Editing a minibinder against the PpiC domain of SurA

The target is the PpiC domain of the chaperone SurA from Pseudomonas fluorescens.

Target sequence: SEELHLANILIPTPESANSEAIQSAARQAMEVYQQLKQGADFAQLAIARSGSDNALEGGDMGWRKAAQLPPPFDRELSAMAVGDITQPARTPGGFIILKLLD

Starting binder: MSDLEIVYEEMYKDRKERVEELLRKGERKKAELAVEVMELALENITLEEEREIYKKYLEKIKKILEESK

In silico complex, binder last:
């Protein structure tokens, strides 16, 4: 099976998030995404903004099998080139932006 | 409209621009995939207010694809 080298930025939503919490997370995710589109460094934004365990490693997720990714990302990755980022995507844990490193 | 809806409308506008750009480039299959990804993500939304807002914007994106044929 194919493996992909990925990085992520997660803007989390709490369990049982209410409308206000989801709104706040969505705004933060859009802010990060817009900065990335303008050329900001993904790893440095992960350090500054990501709520994921891997934030201090620049969001590095290591190598992952595509089949192990949540449904929206398995399809989205099929359309990406190395260096591409996803638009912010809604997941159960919050809003996530992925980058294909390799 | 609610604050949540305002933020989702901003996200929708970004997604609309990407879909329209892909269609201008003749990359219709990629535009269709972007819509399929949104459909799959809907299954991950459990707060009913958020789900209804998301569905509204998903239907708007699907209409852009239909009208572009």
């Amino acid at each position: 099976s194919e493996e992909l080298h990925l990085a992520n930025i997660l803007i989390p939503t709490p369990e049982s998030a209410n409308s206000e919490a989801i709104q706040s997370a969505a705004r933060q995710a859009m802010e990060v995404y817009q900065q990335l589109k303008q050329g900001a460094d993904f790893a440095q934004l992960a350090i500054a903004r990501s709520g994921s365990d891997n934030a201090l490693e620049g969001g590095d997720m290591g190598w992952r099998k595509a089949a192990q990714l949540p449904p929206p990302f398995d399809r989205e990755l099929s359309a990406m080139a190395v260096g591409d980022i996803t638009q912010p995507a809604r997941t159960p844990g919050g809003f996530i932006i992925l980058k294909l490193l390799d | 409209m609610s604050d949540l809806e305002i933020v989702y409308e901003e996200m929708y506008k970004d997604r609309k621009e990407r879909v329209e750009e892909l269609l201008r480039k003749g990359e219709r299959k990629k535009a269709e995939l972007a819509v399929e990804v949104m459909e799959l993500a809907l299954e991950n939304i459990t707060l009913e207010e958020e789900r209804e807002i998301y569905k509204k914007y998903l239907e708007k994106i699907k209409k852009i694809l239909e009208e572009s044929k």

All structures and outcomes described here are computed predictions, plausible but untested by experiment.

When L4I is introduced, the complex is predicted to be weaker. Leu4, in the binder's first helix, rests against the target's Ile22 and Gln23, and isoleucine reaches the same residues, so the contacts do not explain the loss. Branching close to the backbone may make isoleucine less comfortable in this helix. The starting design remains the parent, the design on which the next edit is made.

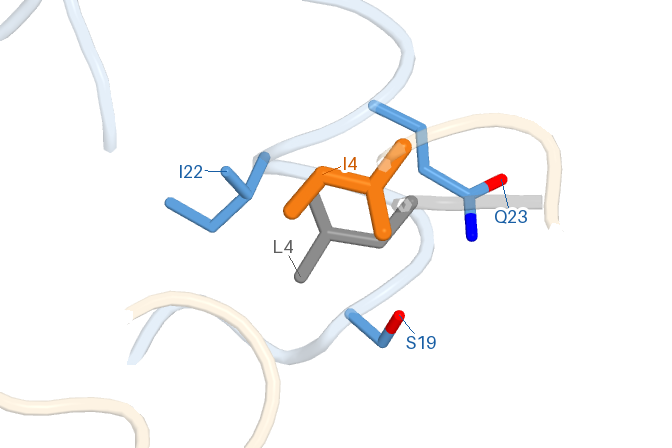
L4I beside the target's Ser19, Ile22 and Gln23, with the old side chain in gray, the new one in orange and target residues in blue. Here and below, any dashes link polar atoms that lie close in one sampled model; the discussion ignores those that don't recur across predictions.

Against the target, the V7F candidate is predicted to perform better than the parent. Val7, in the binder's first helix, touches the target's Gln23, Ala26 and Arg27. Phenylalanine keeps Ala26 and reaches Met30, Pro88 and Phe95, while the binder's Met11 gives up Met30 and Phe95 and its Ile6 gains Met30. The large ring probably fills a nonpolar patch that valine is too short to occupy. This candidate becomes the parent.

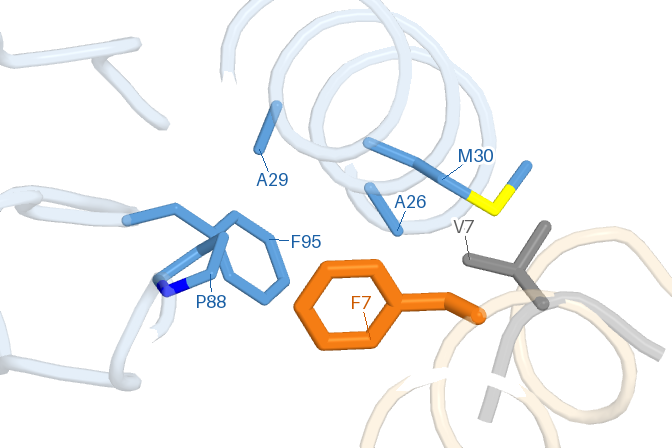
V7F among the target's Ala26, Ala29, Met30, Pro88 and Phe95, with the old binder laid onto the new pose.

As long as R15H is included, the binder is expected to underperform the parent. Arg15, in its first helix, both hydrogen-bonds to the target's Gln87 and lies against it. Histidine keeps the bond but loses the packing, and the binder's adjacent Asp14 loses its hydrogen bond to the target's Tyr33. Arginine's length and flexibility may support this polar cluster, and it stays.

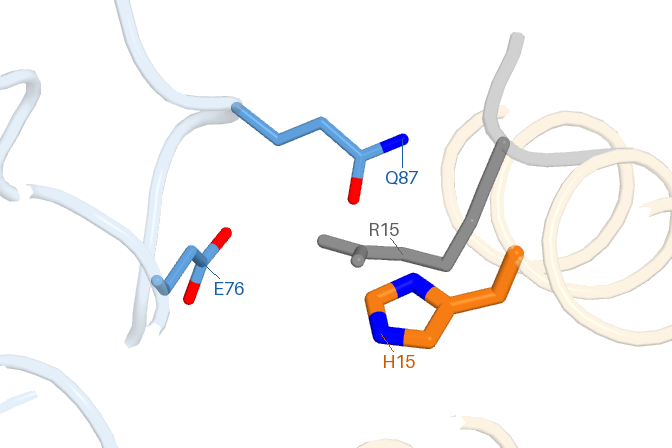
R15H near the target's Glu76 and Gln87.

Should R15F be adopted, the target is predicted to be held far more weakly. The phenyl ring cannot reproduce arginine's hydrogen bond and only grazes the target's Gln87. The binder's Asp14 again loses its bond to Tyr33, and its Val37 and Leu40 lose contact with the target's Glu76 and Pro72, respectively. The steeper fall than with histidine suggests that hydrogen bonding matters here as well as reach.

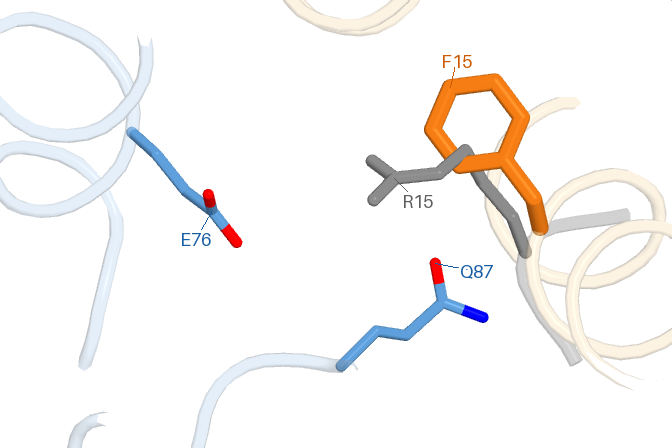
R15F near the target's Glu76 and Gln87.

For E49N, the predicted binding outlook is positive. Glu49, in the binder's third helix, hydrogen-bonds to the target's Ser19 and Gln23, whereas asparagine makes no lasting contact. The backbone of the binder's Leu4 gains a bond to Gln23, but that bond also appears in both unfavorable Arg15 candidates, so the contacts leave the gain unexplained. Possibly the glutamate's bonds do not repay the cost of drawing its charge out of water. E49N joins V7F in the parent.

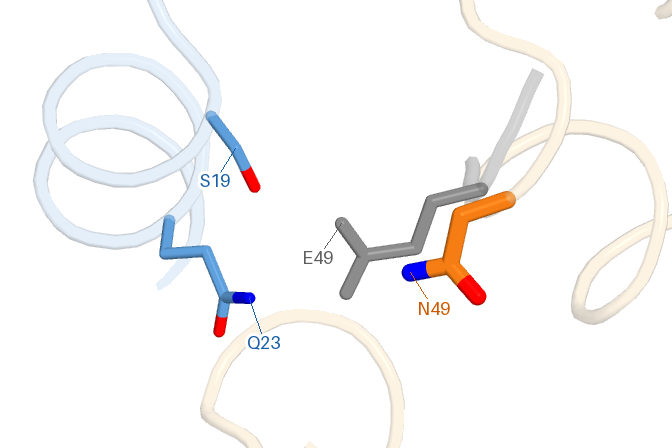
E49N with the target's Ser19 and Gln23.

With the parent as the baseline, L4F lowers predicted affinity. Phenylalanine meets the target's Ile22 and Gln23 as leucine does, but the backbone hydrogen bond to Gln23 disappears, and the binder's Asp3 no longer lies against the target's Arg27. Taken with L4I, this suggests that the site favors leucine's particular shape, and that being nonpolar is not enough.

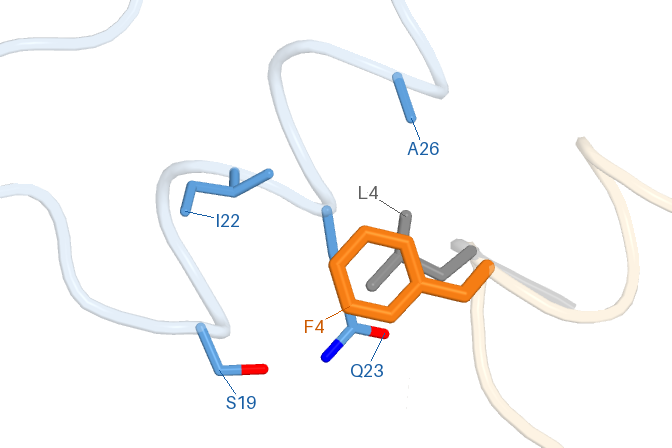
L4F beside the target's Ser19, Ile22, Gln23 and Ala26.

When L33N is introduced, the modelled complex is weaker. Leu33, in the binder's second helix, leans on the target's Arg75, and asparagine exchanges that packing for a hydrogen bond to the Arg75 backbone. Arginine has a hydrocarbon stem beneath its charged tip, and covering it may be worth more than a bond for which water competes. Leucine is retained.

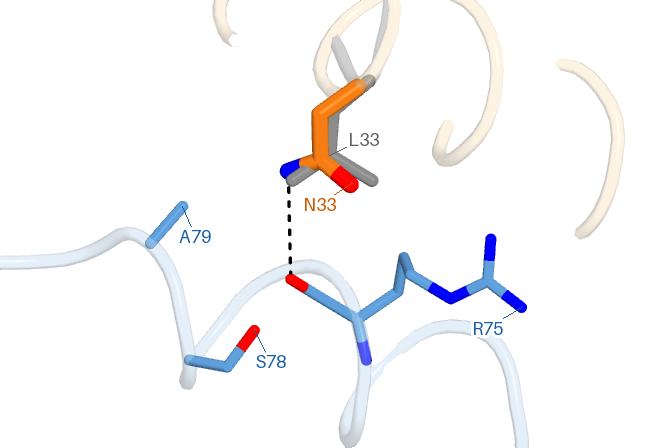
L33N near the target's Arg75, Ser78 and Ala79.

Against the target, the D14L candidate is predicted to perform far worse than the parent. Asp14, in the binder's first helix, hydrogen-bonds to the target's Tyr33 and Gln87 and forms a salt bridge with its Lys37. Leucine still touches Tyr33 and Gln87 but supplies none of these polar interactions. The likely cost is a nonpolar group set among residues that need a hydrogen-bonding or charged partner.

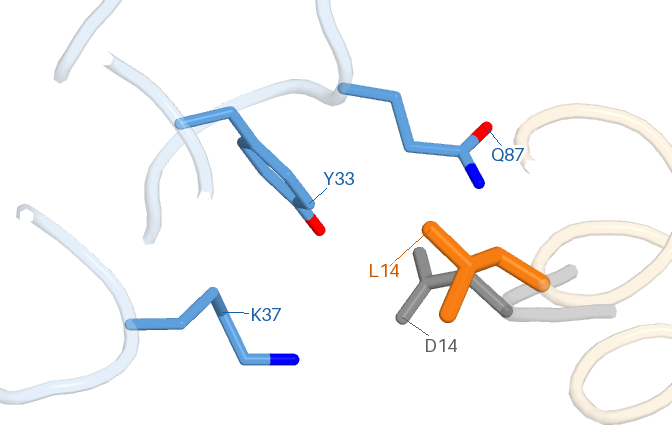
D14L with the target's Tyr33, Lys37 and Gln87.

With R15H included, this time alongside E49N, the binder is expected to fall far short of the parent. The parent's Arg15 hydrogen-bonds to the target's Gln87, but the histidine candidate cannot be placed reliably on the target, so its contacts offer no explanation. The edit is unfavorable in both backgrounds, and arginine stays.

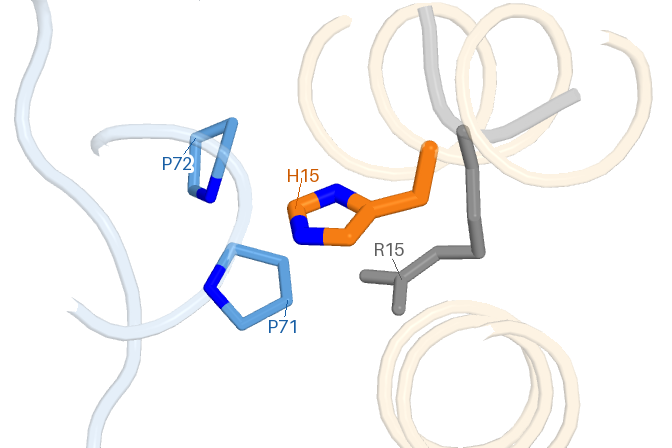
R15H with the target's Pro71 and Pro72, the old binder laid onto the new pose.

Should E50M be adopted, the target is predicted to be held about as tightly as before. Glu50, in the binder's third helix, lies against the target's Arg90 and forms a salt bridge with it, while methionine finds no stable partner. The bridge may contribute little, or new contacts from the binder's Leu4 and Leu33 to the target's Ala26 and Ala79 may offset its loss. The edit is not carried forward.

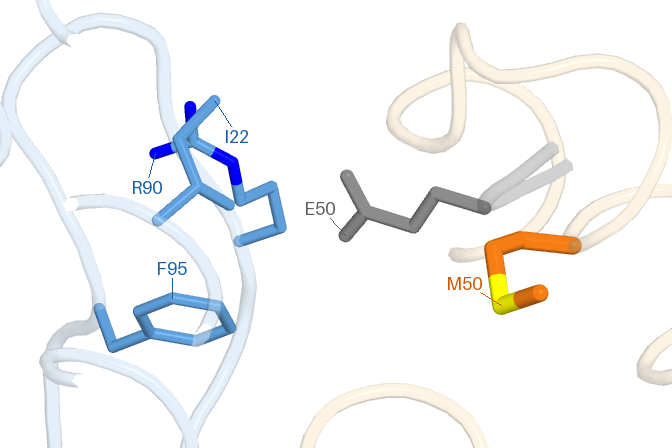
E50M near the target's Ile22, Arg90 and Phe95.

For N44Y, the computed binding outlook is negative. Asn44, in the binder's second helix, hydrogen-bonds to the target's backbone at Pro71 and Arg90. Tyrosine gives up these bonds to lie along Arg90, Thr91 and Pro92, and the binder's Ala41 loses touch with the target's Pro72. The rigid, bulky ring may keep the neighboring surfaces from settling together.

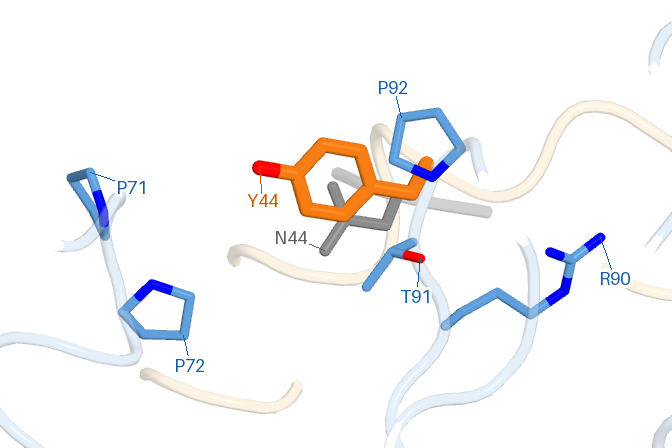
N44Y among the target's Pro71, Pro72, Arg90, Thr91 and Pro92.

Relative to the parent, L33Q lowers predicted affinity. Like asparagine, glutamine replaces leucine's packing against the target's Arg75 with a hydrogen bond to that residue's backbone. Both candidates also gain a salt bridge from the binder's Arg15 to the target's Glu76, yet both lose ground. With amides of different lengths faring alike, polarity seems the likelier problem.

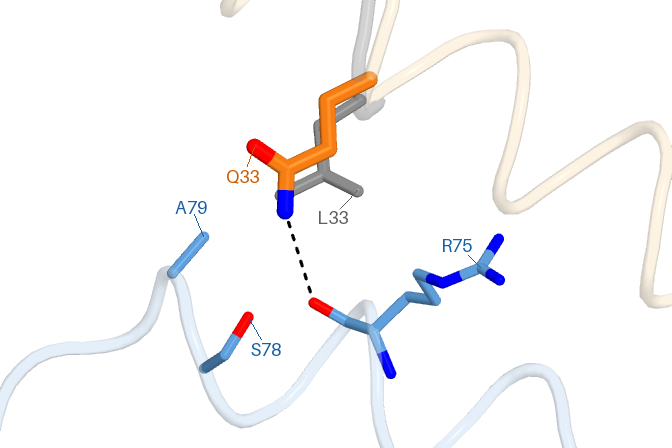
L33Q near the target's Arg75, Ser78 and Ala79.

When L47M is introduced, the predicted strength of the complex is essentially unchanged. Leu47, in the loop between the binder's second and third helices, touches the target's Ile22. Methionine does the same, and no other contact shifts. Either nonpolar side chain apparently serves, and the parent keeps leucine.

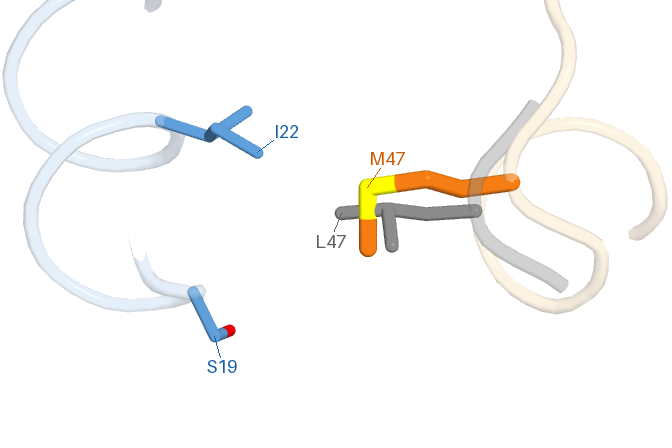
L47M beside the target's Ser19 and Ile22.

Against the target, the E36D candidate is predicted to perform on par with the parent. Glu36, in the binder's second helix, forms a salt bridge with the target's Arg75, which the shorter aspartate preserves. The flexible arginine can probably absorb the difference in reach. Glutamate stays.

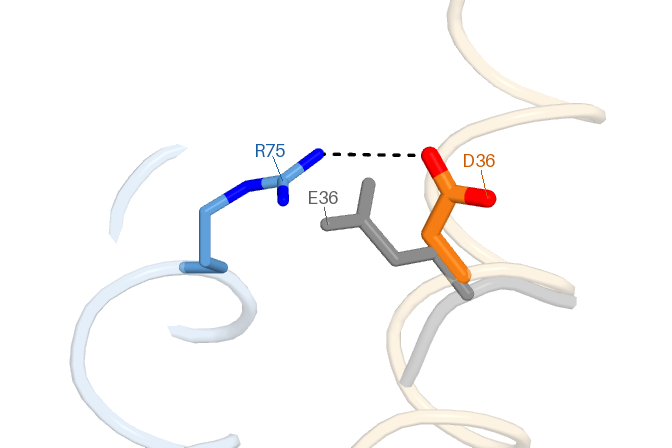
E36D with the target's Arg75.

As long as D3E is included, the binder is expected to track the parent closely. Asp3, near the start of its first helix, contacts the target's Gln23 and Arg27, with a backbone hydrogen bond to the former and a salt bridge to the latter. Glutamate maintains all of this, suggesting that the length of the acid matters little. The parent is unchanged.

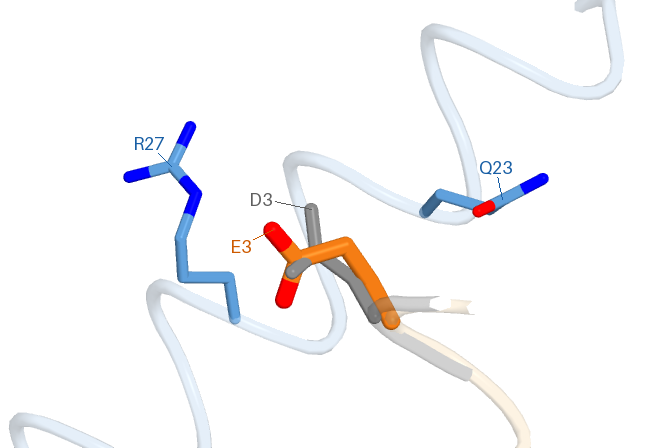
D3E beside the target's Gln23 and Arg27.

Should N44Q be adopted, the target is predicted to be held slightly more tightly. Glutamine loses asparagine's hydrogen bonds to the target's backbone and only brushes Pro70, Pro71, Arg90, Thr91 and Pro92, so the contacts do not account for the small gain. Those bonds appear dispensable, which makes bulk or rigidity the more plausible difficulty with tyrosine. N44Q is kept.

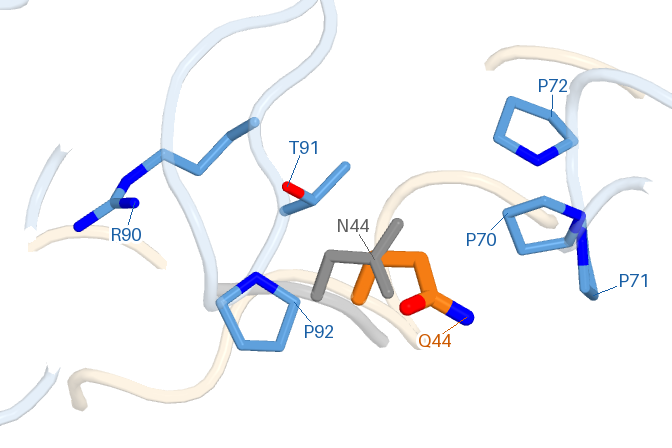
N44Q among the target's Pro70, Pro71, Pro72, Arg90, Thr91 and Pro92.

The best design overall combines V7F, E49N and N44Q. It is predicted to bind far better than the starting design, and its interface is modelled with confidence.

Final binder: MSDLEIFYEEMYKDRKERVEELLRKGERKKAELAVEVMELALEQITLENEREIYKKYLEKIKKILEESK

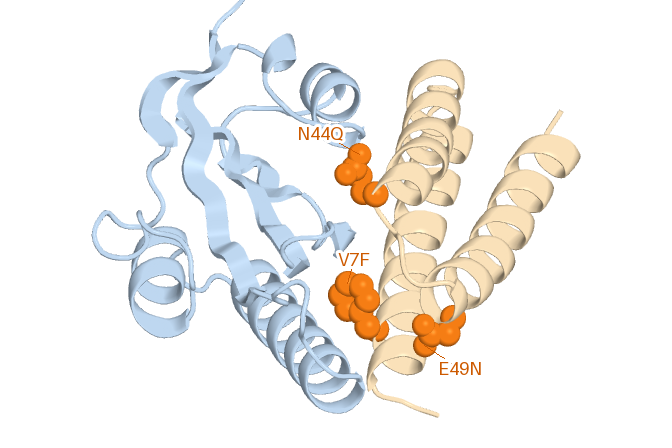
The whole final complex, with the target in pale blue, the binder in pale orange and the side chains changed by V7F, N44Q and E49N as orange spheres.

The predictions favor a binder whose first helix pairs a nonpolar anchor with a polar cluster. Phenylalanine at binder position 7 covers the target's Ala26, Met30, Pro88 and Phe95, and leucine at position 4 fits against its Ile22 better than isoleucine or phenylalanine appears to. Aspartate at position 14 engages the target's Tyr33, Lys37 and Gln87, and arginine at position 15 also bonds to Gln87. The largest predicted losses come from disturbing this pair, with leucine at 14 or with phenylalanine or histidine at 15.

On the binder's second helix, the predictions favor meeting the target's Arg75 with leucine at position 33, where amides fare worse, and with either acid at 36. The binder's Val37, Leu40 and Ala41 gather around the target's Pro72, although no edit tests them. Position 44 slightly prefers glutamine to asparagine and disfavors tyrosine.

Elsewhere the binder has more latitude, with either acid accepted at position 3, leucine or methionine at 47, and glutamate or methionine at 50. At 49, an asparagine free of the target is favored over a hydrogen-bonded glutamate. Overall, the predictions favor filling the nonpolar patch and preserving the polar cluster around the target's Gln87 over seeking extra hydrogen bonds elsewhere.